# Fitting a helical minibinder to a 6-phospho-beta-glucosidase

The only tryptophan in the target sequence lies near its amino terminus, one helical turn from a phenylalanine, at the edge of a largely helical binding site. The target is 6-phospho-beta-glucosidase from Limosilactobacillus oris, possibly a single domain of it, and the binder is a 92-residue miniprotein. All structures and binding outcomes here are computed predictions, and none comes from an assay.

Target sequence: MTNSVSEWQIKFTDVTSQLVDELLASAKQCDTYGEATSFIKKLSSKAYGTADDGKALATMKLNDAICECALHELYKEERSLPIRRDDDAEVRDS

Starting binder: SIFEDLEDVDELTLEEFDELMQEKAEEIYEQYEKGNSEEAEKEFWKNVAELIDLYMRYLRKKWKQGQPSHPALAGLAPIRGLIELADKKKSQ

Backbone model:
Amino acid sequence: MTNSVSEWQIKFTDVTSQLVDELLASAKQCDTYGEATSFIKKLSSKAYGTADDGKALATMKLNDAICECALHELYKEERSLPIRRDDDAEVRDS
Amino acid sequence: SIFEDLEDVDELTLEEFDELMQEKAEEIYEQYEKGNSEEAEKEFWKNVAELIDLYMRYLRKKWKQGQPSHPALAGLAPIRGLIELADKKKSQ
């Protein structure tokens, strides 16, 4: 099995990116970035002491890693928004 | 242990870190392939969990440093690969 892990690395890079992107797309159906953040955080347990066995623990950690990647991308997007300086005013120059 | 001599991980470049992740994944699988006991399986999953911890440690550090790369996506691939190879071993 000389190249098994390397072969899977290429195959799963696209799948992993798709999972993060799909999670982001789902979260962004919310009305605000705060709600989107809460949506992703609810999918993350971080209660590792409740894992029944080592596979369950590793699965939890992997799921939480995907969630944390999605949260970071959401944070970057929010921070890139322009500073909001208009409220409900329609006046251009007063 | 597979993770005992990991100094200066936070200073690795993305390419160097990806190589480290691949190296550790291969070590984890080699140890698992040699065993066929409950203890070998427990050690495998413990090592997979630790590999995920290493990945997130590096990534969080780079995020705090403002690095713009997408290392999280590439670094998860070896972890996913370990799980798939373990499933193949059990189905054979």

In the starting model, the binder's second helix runs along the target from Gly54 to His72, with salt bridges from binder Asp53 and Arg60 to target Lys61 and Glu68. Its third helix rests against the target's Trp8, Phe12, Thr16 and Val20. Each mutant carries the binder changes named in its heading and is compared with the current lead, initially the starting binder.

## Gln67 to Val, Glu84 to Val, Lys88 to Glu

This mutant is annotated as roughly affinity-preserving in the prediction, and is not kept. Val84 rests on target Phe12 as the glutamate did, Val67 only grazes target His72, and position 88 has no lasting partner with either charge. Binder Ser69 gains a backbone hydrogen bond to target Glu73, without evident benefit.

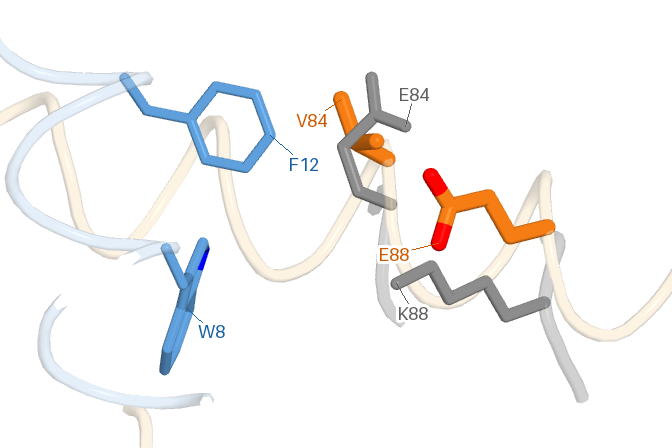
Glu84 to Val and Lys88 to Glu near target Trp8 and Phe12, with old side chains gray, new ones orange and target residues blue. Only one of the repeated predictions is pictured each time, with dashes for its possible hydrogen bonds; a bond that most other predictions lack is treated as absent in the text.

## Val48 to Met, Ile52 to Glu, Ala77 to Tyr

Once these changes are in the sequence, predicted affinity is far lower. No reliable complex emerges, so explanations rest on the old contacts. Ile52 lies against target Ala58, Lys61 and Leu62, where a carboxylate could be costly to bury. Methionine may crowd target Ala58, and tyrosine target Gln9 and Phe12.

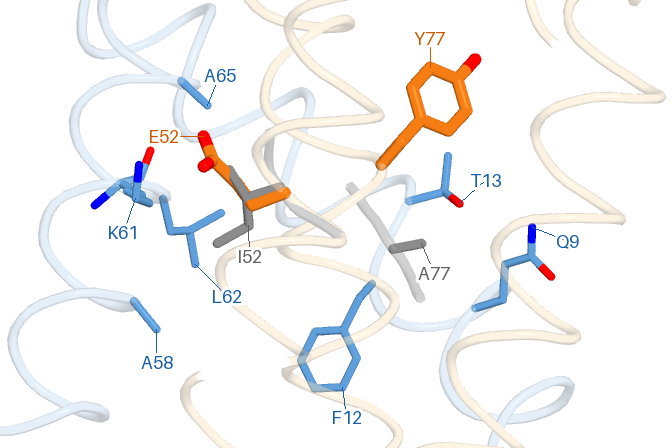
Ile52 to Glu and Ala77 to Tyr, laid onto the earlier pose beside target Gln9, Phe12, Ala58, Lys61 and Leu62.

## Glu26 to Ala, Asp53 to Gln, Glu84 to Gln

The prediction flags a large affinity loss, again without a trustworthy pose. Each change removes a negative charge. In the lead, Glu26 only brushes target Ser6 and Glu84 leans on target Phe12, whereas Asp53 forms a salt bridge with target Lys61, making its replacement the likeliest cause.

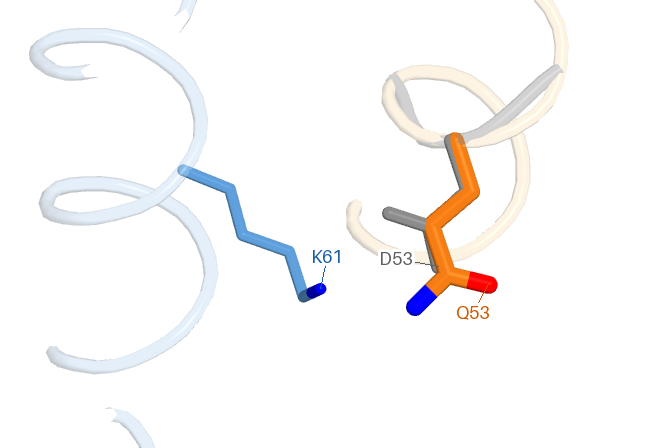
Asp53 to Gln, laid onto the earlier pose beside target Lys61.

## Ala49 to Ser, Ser69 to Thr, Ile83 to Phe

As modelled, this combination appears to enhance binding, and it becomes the current lead. Ile83 hardly reached target Leu62, but the larger phenylalanine covers target Ala58, Thr59 and Leu62. In the binder's loop, Thr69 packs against target Cys69 and Glu73 and hydrogen-bonds to the latter, where serine had no stable contact. Ser49 touches target Lys61 more lightly than alanine did. The ring and the threonine are both plausible contributors, though neither is tested alone.

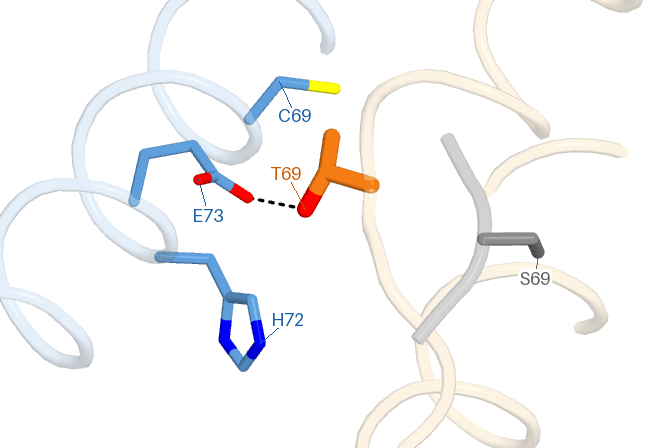
Ser69 to Thr beside target Cys69, His72 and Glu73, with the old binder laid onto the new pose.

## Ser49 to Met, Trp63 to His, Ala77 to Leu

With these changes, the binder is expected to bind far less avidly. Trp63 spans target Glu68, Cys69 and His72, while the smaller histidine meets only target Tyr75. Met49 gains packing on target Leu57, Ala58 and Lys61, but Leu77 touches target Gln9, Phe12 and Thr13 less than alanine did. Binder Val48 and Leu73 also lose contacts, suggesting that added bulk props the helices apart.

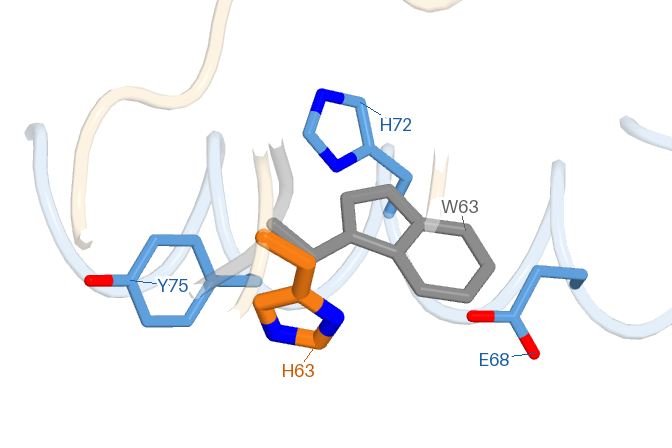
Trp63 to His near target Glu68, His72 and Tyr75, with the old binder laid onto the new pose.

## Val48 to Tyr, Trp63 to Tyr, Ala77 to Asn

Toward the target, this mutant is a far worse predicted binder than the current lead. Asn77 adds hydrogen bonds to target Thr13 and Thr16, and Tyr48 keeps valine's contact with target Ala58. Tyr63, however, gives up target Glu68 and Cys69 for Tyr75, and binder Phe83 leaves target Ala58. The new hydrogen bonds apparently cannot offset the disturbed packing.

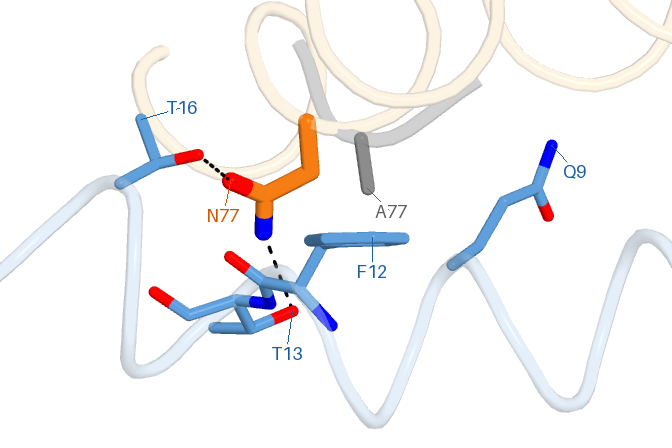
Ala77 to Asn among target Gln9, Phe12, Thr13 and Thr16.

## Ile52 to Ser, Asp53 to Leu, Phe83 to Gln

This mutant is annotated as strongly affinity-lowering, with no dependable pose predicted. Polar groups replace the two hydrophobic side chains that share target Ala58 and Leu62, and leucine cannot form the salt bridge to target Lys61. Any of these could account for the result.

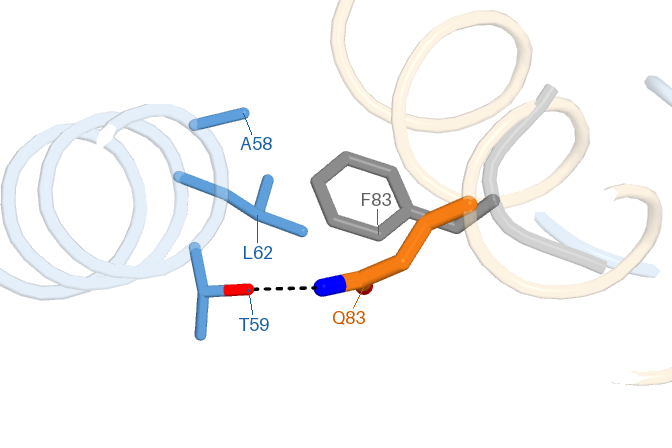
Phe83 to Gln beside target Ala58, Thr59 and Leu62.

## Ile52 to Arg, Trp63 to Phe, Ala74 to Val

Once these changes are made, computed affinity falls sharply and the pose is uncertain. Arginine would bring a long, positive side chain between target Leu62 and the like-charged Lys61. Phenylalanine offers less surface than Trp63, and valine enlarges a residue that just skims target Thr13.

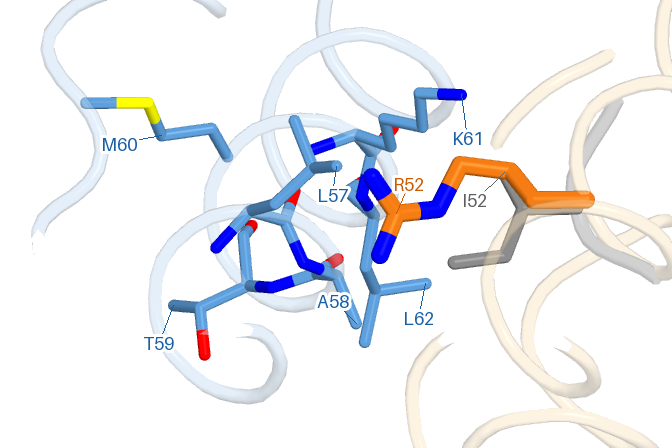
Ile52 to Arg, laid onto the earlier pose beside target Ala58, Lys61 and Leu62.

## Trp45 to Thr, Trp63 to Ile, Thr69 to Ser

The flag here is a large predicted affinity loss, and the binder cannot be placed with confidence. The tryptophans sit at opposite ends of the second helix's contact strip, Trp45 over target Gly54, Lys55 and Ala58, and Trp63 by target His72. Shrinking both probably loosens the whole helix, while serine removes the loop threonine's methyl group.

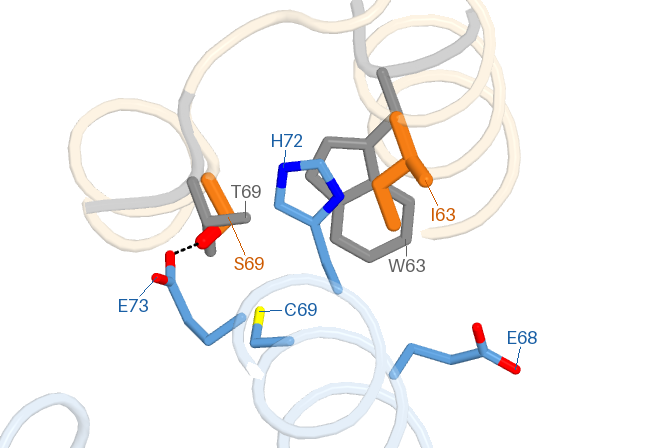
Thr69 to Ser and Trp63 to Ile beside target Glu68, Cys69, His72 and Glu73.

## Leu73 to Phe, Arg80 to Phe, Leu82 to Ile

What is modelled in this case appears to leave binding about the same, so the lead stands. Arg80 packs only against target Phe12, whereas phenylalanine also reaches target Thr16, Leu19, Leu62 and Ile66. Meanwhile Phe73 trades target Ser17 for Glu73, and binder Thr69 loses its packing on target Cys69 and Glu73. Gain and loss may cancel. Position 82 stays clear of the target.

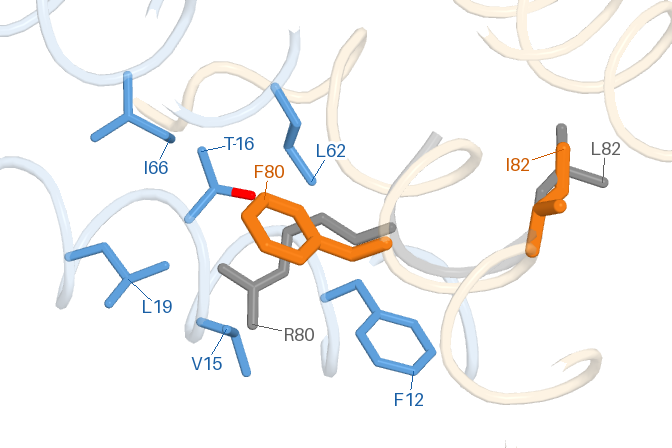
Arg80 to Phe and Leu82 to Ile, with target Phe12, Thr16, Leu19, Leu62 and Ile66.

## Thr69 to Val, Phe83 to Val, Leu85 to Gln

With these changes, the binder may well bind less avidly, according to the prediction. Val69 still packs against target Cys69 and Glu73 but lacks the hydroxyl for a hydrogen bond. Val83 seems too short for the patch around target Leu62 and makes no lasting contact. Gln85 stays against target Trp8, as leucine did.

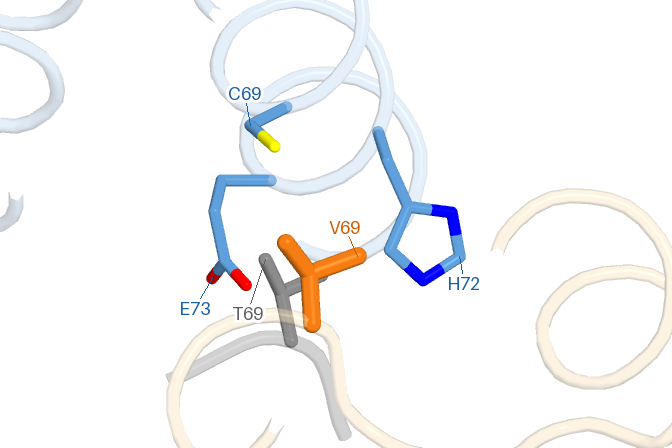
Thr69 to Val beside target Cys69, His72 and Glu73.

## Trp63 to Leu, Thr69 to Tyr, Arg80 to Leu

This mutant is computed to be a worse binder than the current lead. Leu63 retains only target His72 from the tryptophan's footprint, and Tyr69 loses the hydrogen bond to target Glu73, now merely brushing it. Leu80 adds target Leu62 to the contact with Phe12, but that hydrophobic gain seems insufficient.

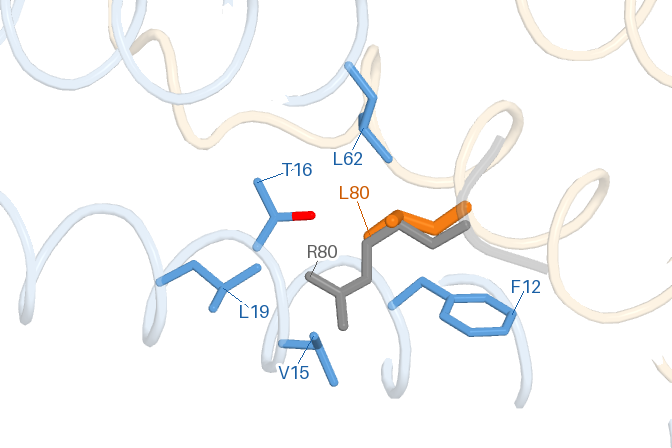
Arg80 to Leu among target Phe12, Thr16, Leu19 and Leu62.

## Trp45 to Leu, Tyr55 to Phe, Thr69 to Ser

The prediction annotates this mutant as strongly affinity-lowering. Leu45 keeps target Gly54 and Lys55 but loses Ala58, as does neighbouring binder Val48. Ser69 still hydrogen-bonds to target Glu73 while leaving Cys69, and Phe55 drops the tyrosine's faint contact with that cysteine. Loosening around position 45 is a plausible cause, though these modest losses do not fully explain the drop.

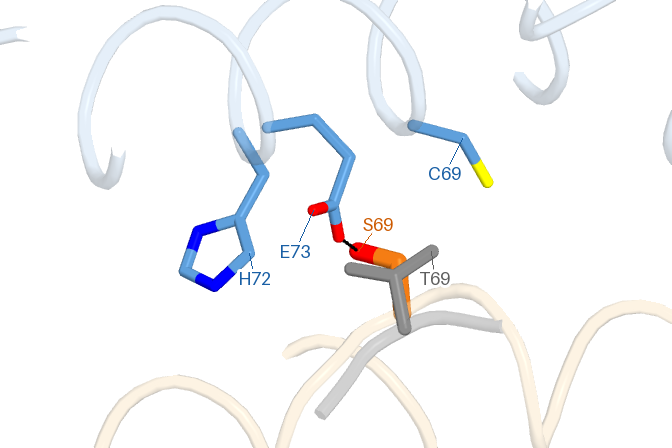
Thr69 to Ser beside target Cys69, His72 and Glu73.

## Ser49 to Leu, Met56 to Asn, Leu85 to Met

Once these residues are in place, expected affinity is much lower. Met56 lies across target Ala65 and Glu68, while the shorter, polar asparagine scarcely reaches Ala65. Leu49 packs on target Leu57, Ala58 and Lys61, yet binder Val48 loses Ala58, as it did with methionine at 49. Met85 adds target Val5 to its Trp8 contact without rescuing the mutant.

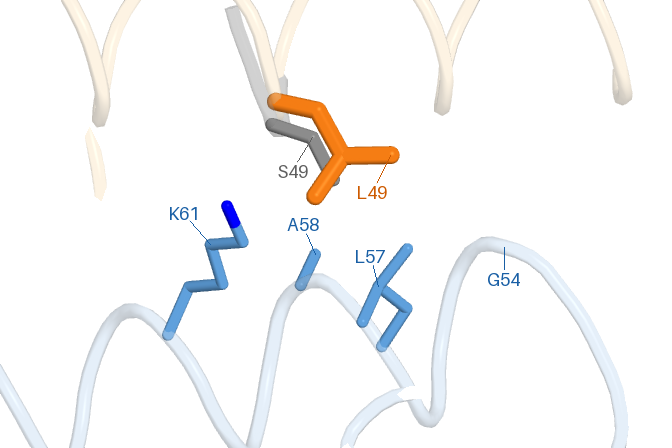
Ser49 to Leu beside target Gly54, Leu57, Ala58 and Lys61.

## Ile52 to Glu, Met56 to Phe, His70 to Ala

A large affinity loss is flagged in the prediction, and the binder shifts on the target. None of the new residues holds a contact. The packing of Ile52 and Met56 disappears, along with His70's hydrogen bond to target Asp21 and binder Arg60's salt bridge to target Glu68. A charge at the hydrophobic position 52 is again a suspect.

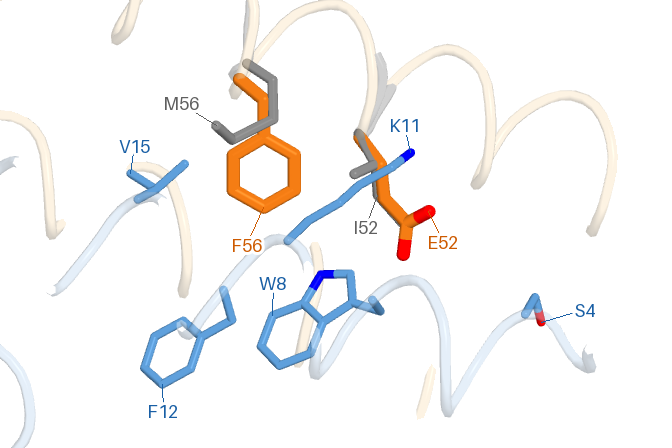
Ile52 to Glu and Met56 to Phe, with the old binder laid onto the new pose and target Trp8, Lys11, Phe12 and Val15 drawn.

## Gln22 to Tyr, Lys88 to Asn, Lys90 to Arg

As modelled, these changes appear to leave binding essentially unaffected, and they are not carried forward. Tyr22 rests on target Gln9 as glutamine did, Asn88 gives up the lysine's contact with target Trp8, and position 90 remains free. Binder Thr69 and Leu73 shed some packing at no apparent cost.

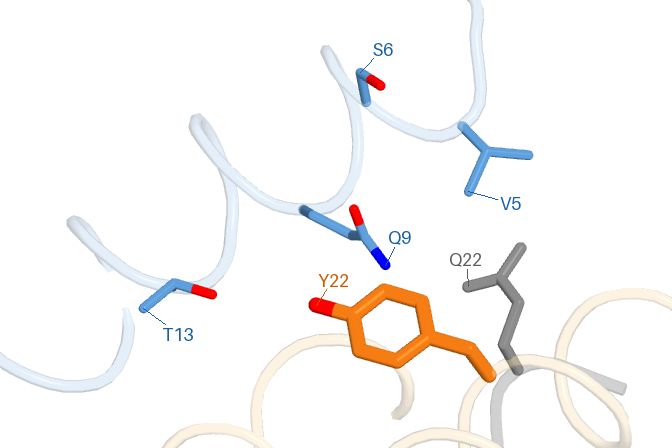
Gln22 to Tyr near target Val5, Ser6, Gln9 and Thr13.

## Ser49 to Ala, Asp53 to Gly, His70 to Phe

With these changes, the binder is predicted to bind much less avidly, in a displaced pose. Gly53 forfeits the salt bridge to target Lys61 and may destabilize its helix, while Phe70 cannot hydrogen-bond to target Asp21. Ala49, now against target Leu57, merely restores the starting residue and is the least likely cause.

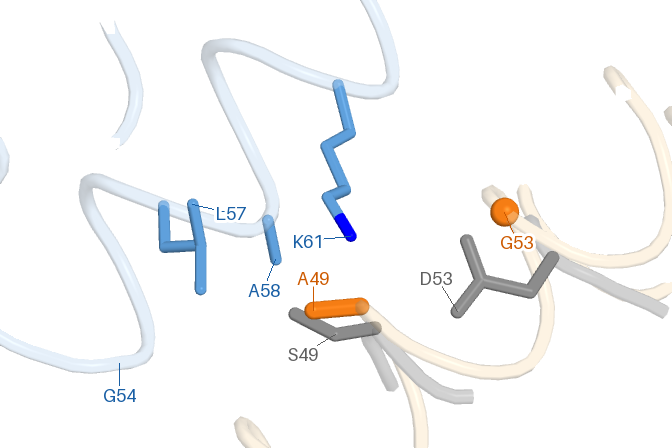
Ser49 to Ala and Asp53 to Gly beside target Gly54, Leu57, Ala58 and Lys61.

## Ile52 to Val, Arg80 to Phe, Gly81 to Ala

This mutant is a better predicted binder than the current lead, and replaces it. Phe80 extends arginine's contact with target Phe12 to Thr16, Leu19 and Leu62. Ala81 packs against target Trp8 and Phe12, which glycine barely met, and should also favor the helix. Val52 retains only target Lys61, but binder Ile79 now reaches target Leu62. Since Phe80 brought no net gain with Phe73 and Ile82, the credit belongs to the combination.

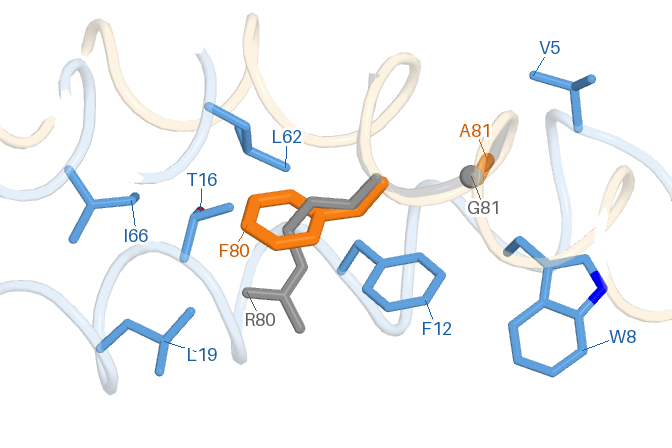
Arg80 to Phe and Gly81 to Ala among target Trp8, Phe12, Thr16, Leu19 and Leu62.

## Asp10 to Glu, Met56 to Lys, Lys88 to Glu

This mutant is annotated as affinity-lowering in the prediction. Lys56 keeps methionine's contact with target Ala65 and forms salt bridges to target Asp64 and Glu68 and a hydrogen bond to target Tyr48. These may not repay the cost of partly burying a charge. Glu88 also loses the contact with target Trp8, and position 10 stays off the interface.

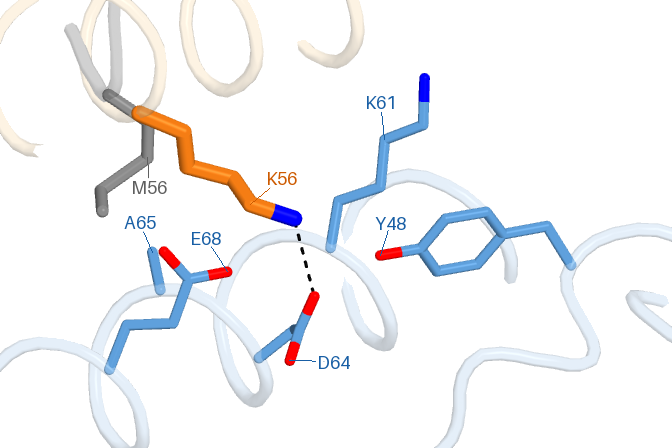
Met56 to Lys among target Tyr48, Asp64, Ala65 and Glu68.

## What the target asks of a binder

The best design carries Ala49 to Ser, Ile52 to Val, Ser69 to Thr, Arg80 to Phe, Gly81 to Ala and Ile83 to Phe. Its predicted binding is far better than the start's, with a confidently modelled interface.

Final binder: SIFEDLEDVDELTLEEFDELMQEKAEEIYEQYEKGNSEEAEKEFWKNVSELVDLYMRYLRKKWKQGQPTHPALAGLAPIFALFELADKKKSQ

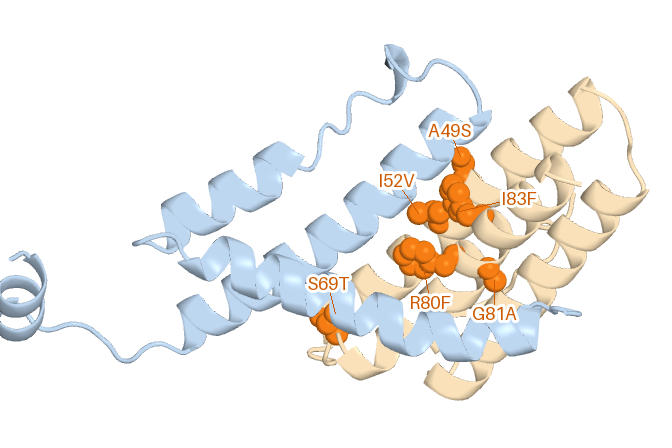
The final complex, with the target pale blue, the binder pale orange and side chains that differ from the start as orange spheres.

Because changes always come in groups, single-position preferences are inferences. The predictions favor a hydrophobic centre, with binder Phe80 and Phe83 covering the target surface from Phe12 and Leu19 to Ala58 and Leu62, and Ala81 against target Trp8. Along the second helix, they favor tryptophans at binder positions 45 and 63, valine or isoleucine at 52 and methionine at 56. The favored polar anchors pair binder Asp53, Thr69 and His70 with target Lys61, Glu73 and Asp21, respectively.

The predictions disfavor bulk at binder positions 48, 49 and 77, polar or charged groups at 52 and 56, and smaller replacements for either tryptophan. Binder positions 22, 67, 88 and 90 appear more tolerant. Added hydrogen bonds or salt bridges are not enough in these models when the surrounding packing suffers.